Reading a nanobody interface against a DUF6894 protein

The starting design is a 118-residue nanobody that sits across a helix and the neighbouring strands and loop of its target, a DUF6894 domain-containing protein from Nitrobacteraceae. Every structure and every change in binding described here is computed, with nothing measured in the lab.

Target sequence: MQKFFFDMKDGVPHRDKVGIEFKTQSEAIDYCKEIVRHFRDESLRDDQDLEISVVNALGREVHRQFVHRQNDDGD

Starting binder: DVQLVESGGGLVQPGGSLRLSCVASGFILEIFVTGWVRQAPGKGLEWVSEIKLGGNTNYADSVKGRFAISRDNAKNTLYLQMNRLKPEDTAVYYCARGEIPSLRNLYAGQGTQVTVSS

Computed backbone of the complex, before any changes:
């Protein structure tokens, strides 16, 4: 089990100080994608600059994704 | 700093209703699994209800049909509506983030007392 943190930025950074345990980094990235899908499907927090970062226990960002715009096409 | 602050507990007669509130700070409630657990006098911790990222809810069998969990994302607040309360619902109720049905990796508040008594 590895701990990952899900920071959100909407002009002001909101750090996740608790984290979630996953077996793999891939599972943590999938959780981030689920968050983004939830916000898009419900049209929540529709700031075009809204962004989620997945950070590992060493403080390293392992994934980043804009919620309401495409930042890459590696879906 | 991460905080969960429960409120809304009290003394209520059997058959009555209460609504618990939990204000979260230091994280965005909506993007994590959160819920309620409780501890009756002299007993261990028992899970009550959870709400998942997509809004899917689950309940312990003992409260299913009587309790309703909900979330107000604009207020970063979690709620538990408790209807048709029974004496066996008497407990300290905790708002928590984590693996609620298994009671693992819980981060919980200080609790609010619910007492169901005539």
């Amino acid at each position: 089990m590895q701990k990952f943190f899900f920071d959100m930025k909407d002009g002001v950074p909101h750090r996740d100080k608790v984290g979630i345990e996953f077996k793999t980094q891939s599972e943590a990235i999938d959780y981030c994608k689920e968050i983004v899908r939830h916000f898009r499907d419900e049209s929540l927090r529709d700031d075009q600059d809204l962004e989620i970062s997945v950070v590992n226990a060493l403080g390293r960002e392992v994934h980043r994704q804009f919620v309401h715009r495409q930042n890459d096409d590696g879906d | 700093d991460v905080q969960l602050v429960e409120s809304g507990g009290g003394l209520v007669q059997p058959g009555g209703s209460l609504r618990l509130s939990c204000v979260a700070s230091g994280f965005i409630l909506e993007i994590f699994v959160t819920g309620w657990v409780r501890q009756a006098p002299g007993k261990g911790l028992e899970w009550v209800s959870e709400i998942k990222l997509g809004g899917n809810t689950n309940y312990a069998d003992s409260v299913k049909g009587r309790f309703a969990i909900s979330r107000d994302n604009a207020k970063n607040t979690l709620y538990l509506q408790m209807n048709r309360l029974k004496p066996e619902d008497t407990a300290v109720y905790y708002c928590a983030r984590g693996e609620i049905p298994s009671l693992r990796n819980l981060y919980a508040g200080q609790g609010t007392q619910v007492t169901v008594s005539s």

Numbering runs sequentially along each chain, without an antibody scheme. On the helix side, binder I31 rests against target M8, I35 and F39 and makes a backbone hydrogen bond with target Y31. Binder L53 lies along target E34, I35 and H38, while binder E30 hydrogen-bonds to H38 and leans on F39. Binder I28 also touches target M8.

On the loop side, binder F32 covers target F6, D16 and I20. Binder R97 forms a salt bridge with target D16, hydrogen-bonds to the backbone of G19 and joins binder V2 against target V18. Each round edits the baseline, meaning the best binder so far.

Round 1. Suppose I31F+L53S were introduced into the binder. What would happen to its binding?

Result: It would probably weaken, by the prediction. Binder I31 and L53 both cover target I35, and without them the binder has no reliable placement. Phenylalanine may be too bulky for one site, or serine too small and polar for the other.

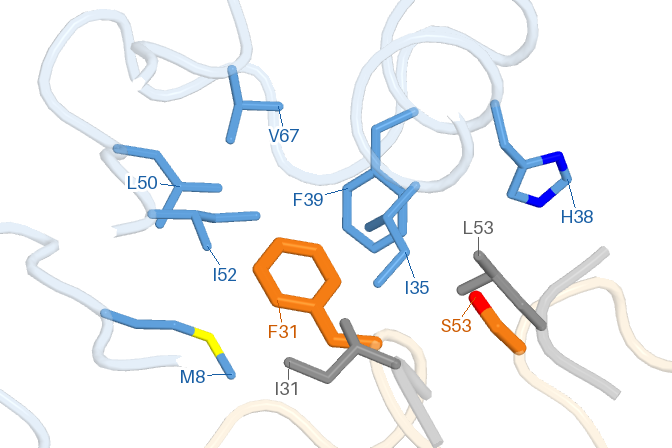
I31F+L53S, with old side chains in gray, new ones in orange, and target residues including M8, I35, H38 and F39 in blue. These views use one predicted model apiece and draw its polar contacts as dashes; the discussion ignores those that don't recur across predictions.

Round 2. Is the L29I+G54K variant a poorer binder of the target than the baseline?

Result: No, it is predicted to be an equivalent binder. Binder position 29 makes no lasting contact as either leucine or isoleucine. Binder G54 only grazes target H38, and lysine settles against that ring without evident benefit. Neither edit is kept.

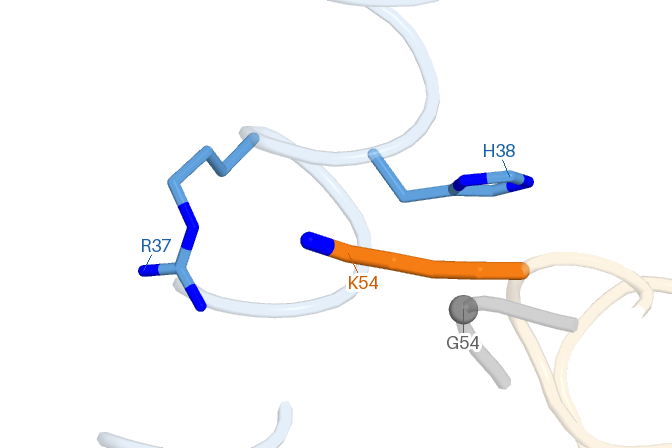
G54K with target R37 and H38.

Round 3. Does E30G+I31N strengthen binding to the target?

Result: No, modelled binding gets weaker. Glycine removes the side chain that reaches target H38 and F39, and asparagine brings a polar amide to the hydrophobic patch of target M8, I35 and F39. Either could explain why the variant finds no dependable pose.

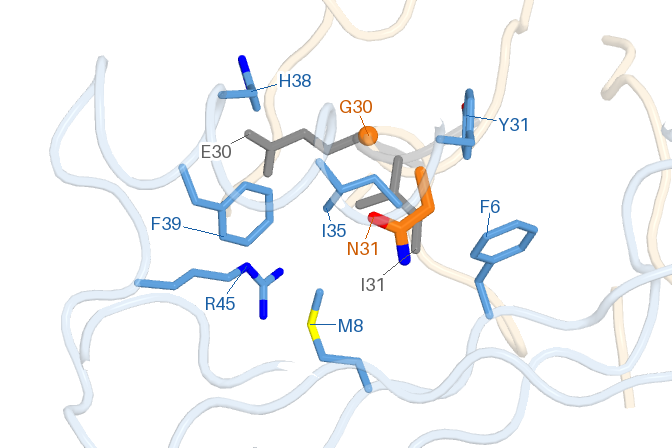
E30G+I31N with target M8, Y31, I35, H38 and F39.

Round 4. Suppose the binder carried I31W+F32V. What would happen to its binding?

Result: It is expected to weaken, and the binder's position becomes uncertain. Tryptophan may crowd the space isoleucine fills beside target M8 and F39, while valine is probably too short to span target F6, D16 and I20. Hydrophobic character alone seems insufficient for this pair.

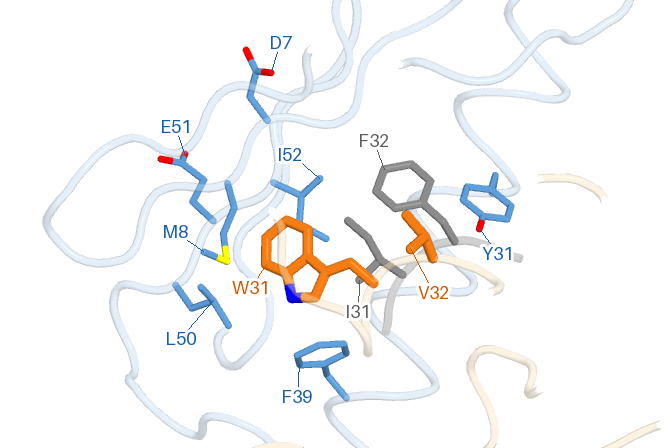
I31W+F32V with target M8, Y31 and F39.

Round 5. Is the F32N+L53D variant a poorer binder than the baseline?

Result: Yes, it is predicted to be poorer, with no clear docking arrangement. Two hydrophobic side chains become polar. Asparagine gives up the ring that covers target F6 and I20, and aspartate would place a negative charge near target E34, where repulsion is plausible.

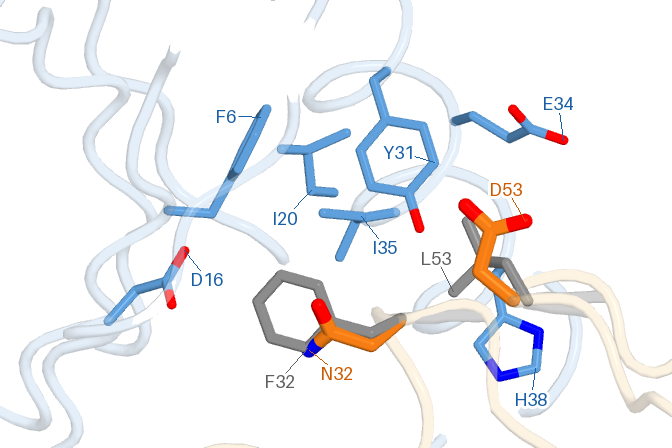
F32N+L53D with target F6, D16, I20, E34, I35 and H38.

Round 6. Does I31M+L53R strengthen binding?

Result: No, computed binding gets weaker, and the new contacts cannot be trusted. Methionine stays hydrophobic but is more flexible than isoleucine. Arginine could in principle pair with target E34, yet it may cover target I35 less well than leucine does.

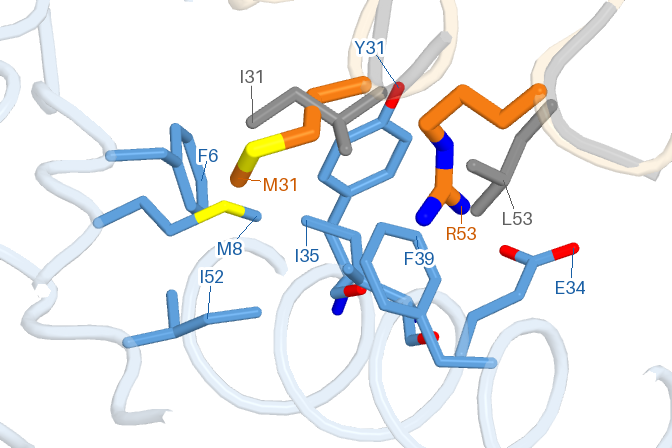
I31M+L53R with target M8, Y31, E34, I35 and F39.

Round 7. Suppose L53R+G54A were introduced. How would binding respond?

Result: The prediction is that it weakens. Binder I31 is intact this time, and still no convincing pose emerges. Since binder G54 hardly meets target H38 and accepts lysine in round 2, suspicion falls on L53R, although alanine is not tested alone.

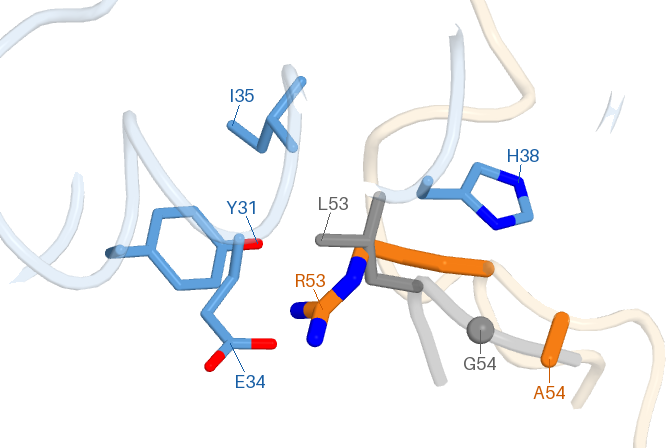
L53R+G54A with target Y31, E34, I35 and H38.

Round 8. Is the F32M+L53R variant a poorer binder than the baseline?

Result: Yes, it is modelled as poorer, again without a settled placement. Methionine replaces the flat ring against target F6, D16 and I20 with a flexible chain. L53R has now lost with three different partners, which suggests that arginine suits this stretch of the target helix badly.

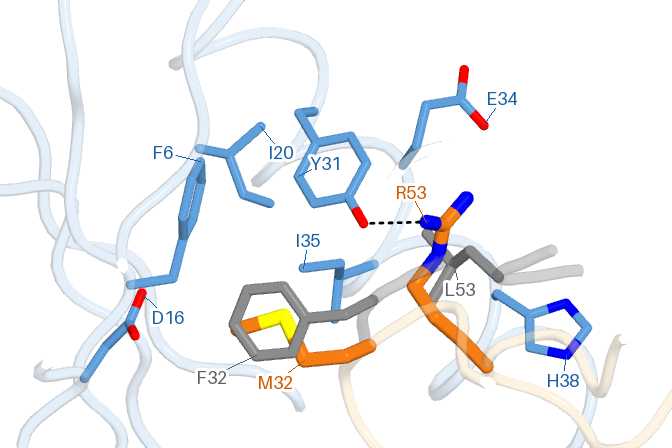
F32M+L53R with target F6, D16, I20, E34, I35 and H38.

Round 9. Does E30A+I31S strengthen binding?

Result: No, predicted binding gets weaker, and the starting design remains the baseline. Alanine cannot make glutamate's hydrogen bond to target H38, and serine offers little surface to target M8, I35 and F39. As in round 3, trimming both side chains leaves the pose in doubt.

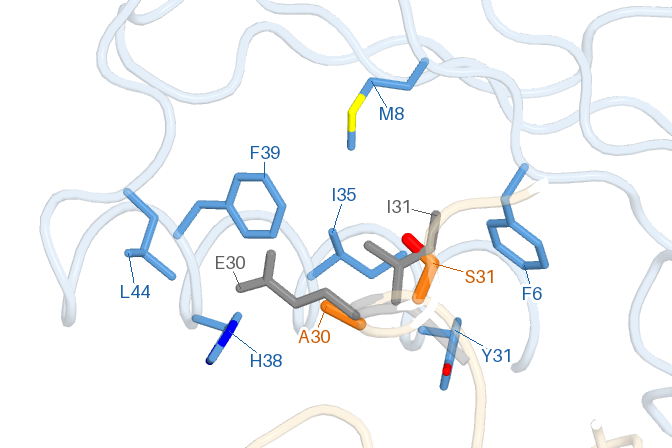
E30A+I31S with target M8, Y31, I35, H38 and F39.

Round 10. Suppose I100S+L106F were introduced. What would happen to binding?

Result: It is expected to improve, and both edits enter the baseline. Neither original residue holds a steady contact, and binder F106 makes none either. Binder S100 just brushes target I20 and E21, but its neighbour E99 now rests on target V18 and forms a backbone-to-backbone hydrogen bond with target E21. The smaller serine may let the binder loop approach the target strand, though an indirect effect of F106 is also possible.

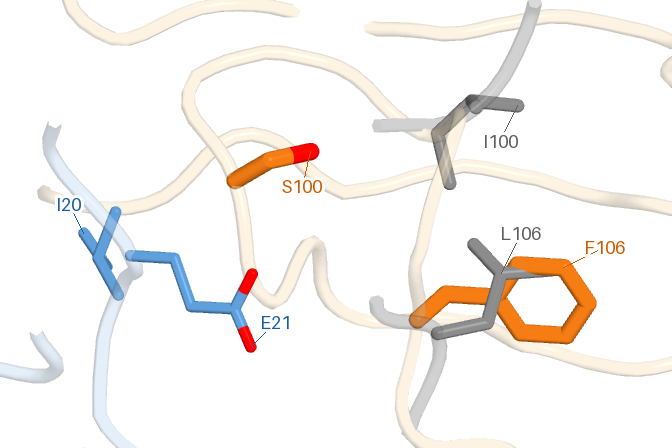
I100S+L106F with target I20 and E21.

Round 11. Is the E30R+G54N variant a poorer binder than the baseline?

Result: Yes, it is predicted to be far poorer. In this baseline, binder E30 has a salt bridge with target R45 alongside its contacts with H38 and F39, while binder G54 has no stable partner. The variant cannot be placed reliably. Reversing the charge next to target R45 is the likelier cause, though losing glycine's flexibility could contribute.

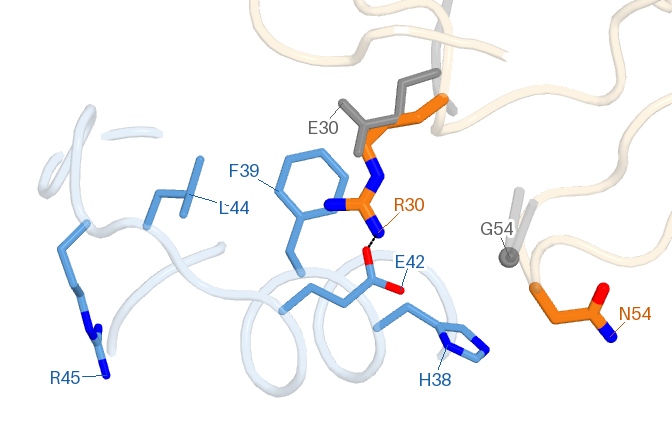
E30R+G54N with target H38, F39, E42 and R45.

Round 12. Does F32Y+E99N strengthen binding?

Result: Yes, it greatly strengthens modelled binding, and both edits are carried forward. Binder F32 lies against target D16 and I20, whereas tyrosine, with its added hydroxyl, hydrogen-bonds to D16 and spreads over V18, G19 and I20. Binder N99 gives up the contact with target V18 but keeps the backbone bond to E21, and shedding a negative charge near that glutamate may help.

Elsewhere, binder F27 meets target V18 and binder N73 hydrogen-bonds to target E42. The gain comes even though binder R97 loses its bonds to target D16 and G19, and binder E30 now lies near the like-charged target E42. The credit cannot be divided between the two edits.

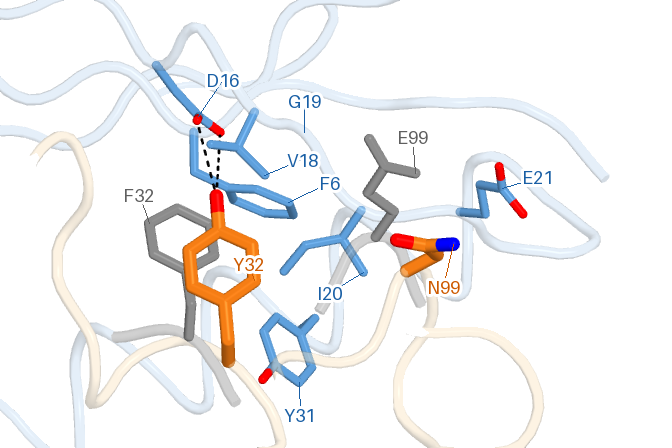
F32Y+E99N with target D16, V18, G19, I20 and E21.

Round 13. Suppose the binder carried E30R+L53M. What would happen to its binding?

Result: It is expected to weaken sharply. Binder R30 turns the like-charge encounter with target E42 into a salt bridge, but forfeits the hydrogen bond to target H38 and the salt bridge with R45. Binder M53 touches the same helix residues as leucine, without the backbone hydrogen bond to H38, and binder A74 leaves target L44. The new charge pair apparently cannot repay these losses.

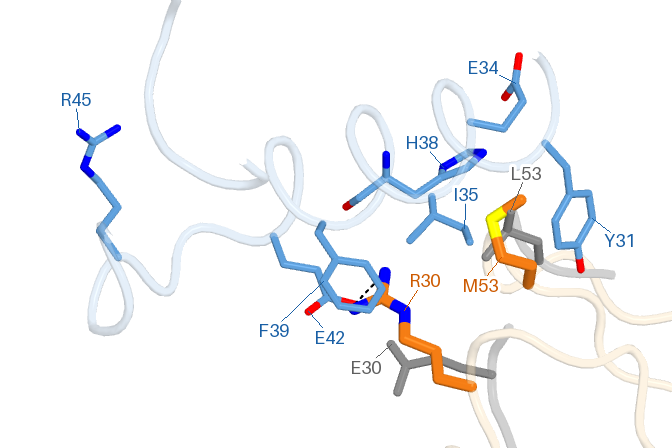
E30R+L53M with target E34, I35, H38, F39, E42 and R45.

Round 14. Is the L53W+N99K variant a poorer binder than the baseline?

Result: Yes, it is computed to be much poorer, and it has no trustworthy pose. Tryptophan may be too large for leucine's place among target Y31, E34, I35 and H38. Binder N99 holds target E21 through its backbone, which lysine could also do, so the contacts leave that edit's role unexplained.

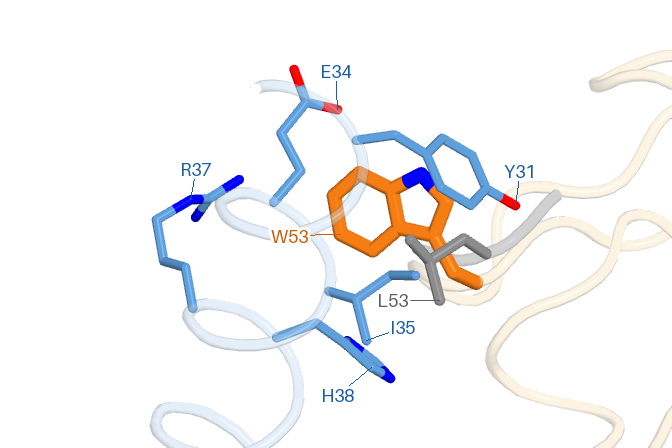
L53W with target Y31, E34, I35, R37 and H38.

Round 15. Does Y32I+S100K strengthen binding?

Result: No, predicted binding gets far weaker. Binder I32 retains only the contact with target I20, losing V18, G19 and the hydrogen bond to D16, and binder I31 slips off target F39. Binder K100 reaches target M1 as well as E21, and binder R97 recovers its bonds to target D16 and G19. These gains seem a poor substitute for tyrosine, although lysine may carry a cost of its own.

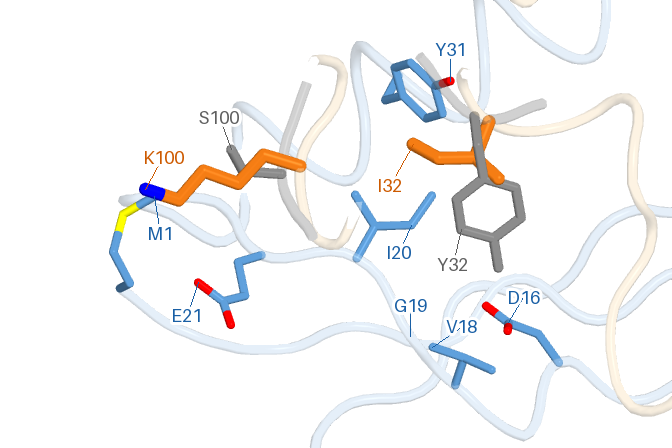
Y32I+S100K with target M1, D16, V18, G19, I20 and E21.

Round 16. Suppose F27Q+S100H were introduced. How would binding respond?

Result: The prediction is that it weakens greatly. Binder F27 sits against target V18, which glutamine scarcely reaches, while histidine at binder position 100 touches target E21 as serine does. Lost hydrophobic cover on V18 is a plausible reason, but the extra bulk of histidine may matter too.

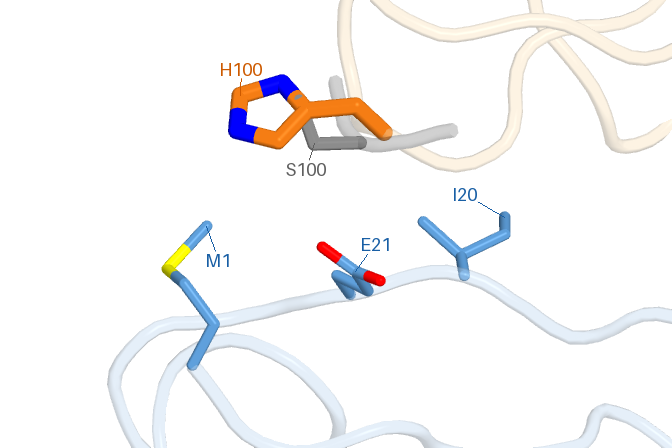
S100H with target M1, I20 and E21.

The best design overall is the baseline from round 12, carrying F32Y+E99N+I100S+L106F. It is predicted to bind far better than the start, with moderate confidence in its modelled interface.

Final binder: DVQLVESGGGLVQPGGSLRLSCVASGFILEIYVTGWVRQAPGKGLEWVSEIKLGGNTNYADSVKGRFAISRDNAKNTLYLQMNRLKPEDTAVYYCARGNSPSLRNFYAGQGTQVTVSS

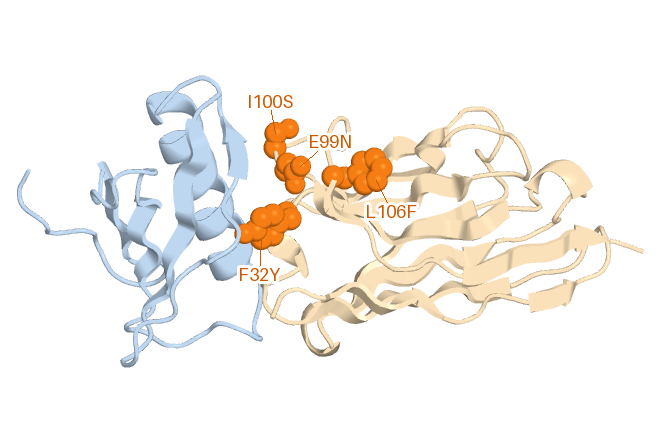
The whole final complex, with the target in pale blue, the binder in pale orange and the side chains changed by F32Y+E99N+I100S+L106F as orange spheres.

What does this target want from a binder? Along its helix, the predictions favor medium, branched hydrophobic side chains, with binder I31 and L53 around target I35, plus a glutamate at binder position 30 to reach target H38 and R45. Along its loop, they favor aromatic residues, with binder F27 on target V18 and binder Y32 both covering the loop and hydrogen-bonding to target D16. At the target strand, they favor small, neutral polar residues at binder positions 99 and 100, with the backbone of 99 bonded to target E21.

The predictions argue against polar or much bulkier residues at binder positions 31 and 53, where even methionine appears only in losing variants. They also argue against removing or reversing the charge at 30, giving up the rings at 27 and 32, and enlarging S100. Because the edits all come in pairs, each preference for a single position remains an inference.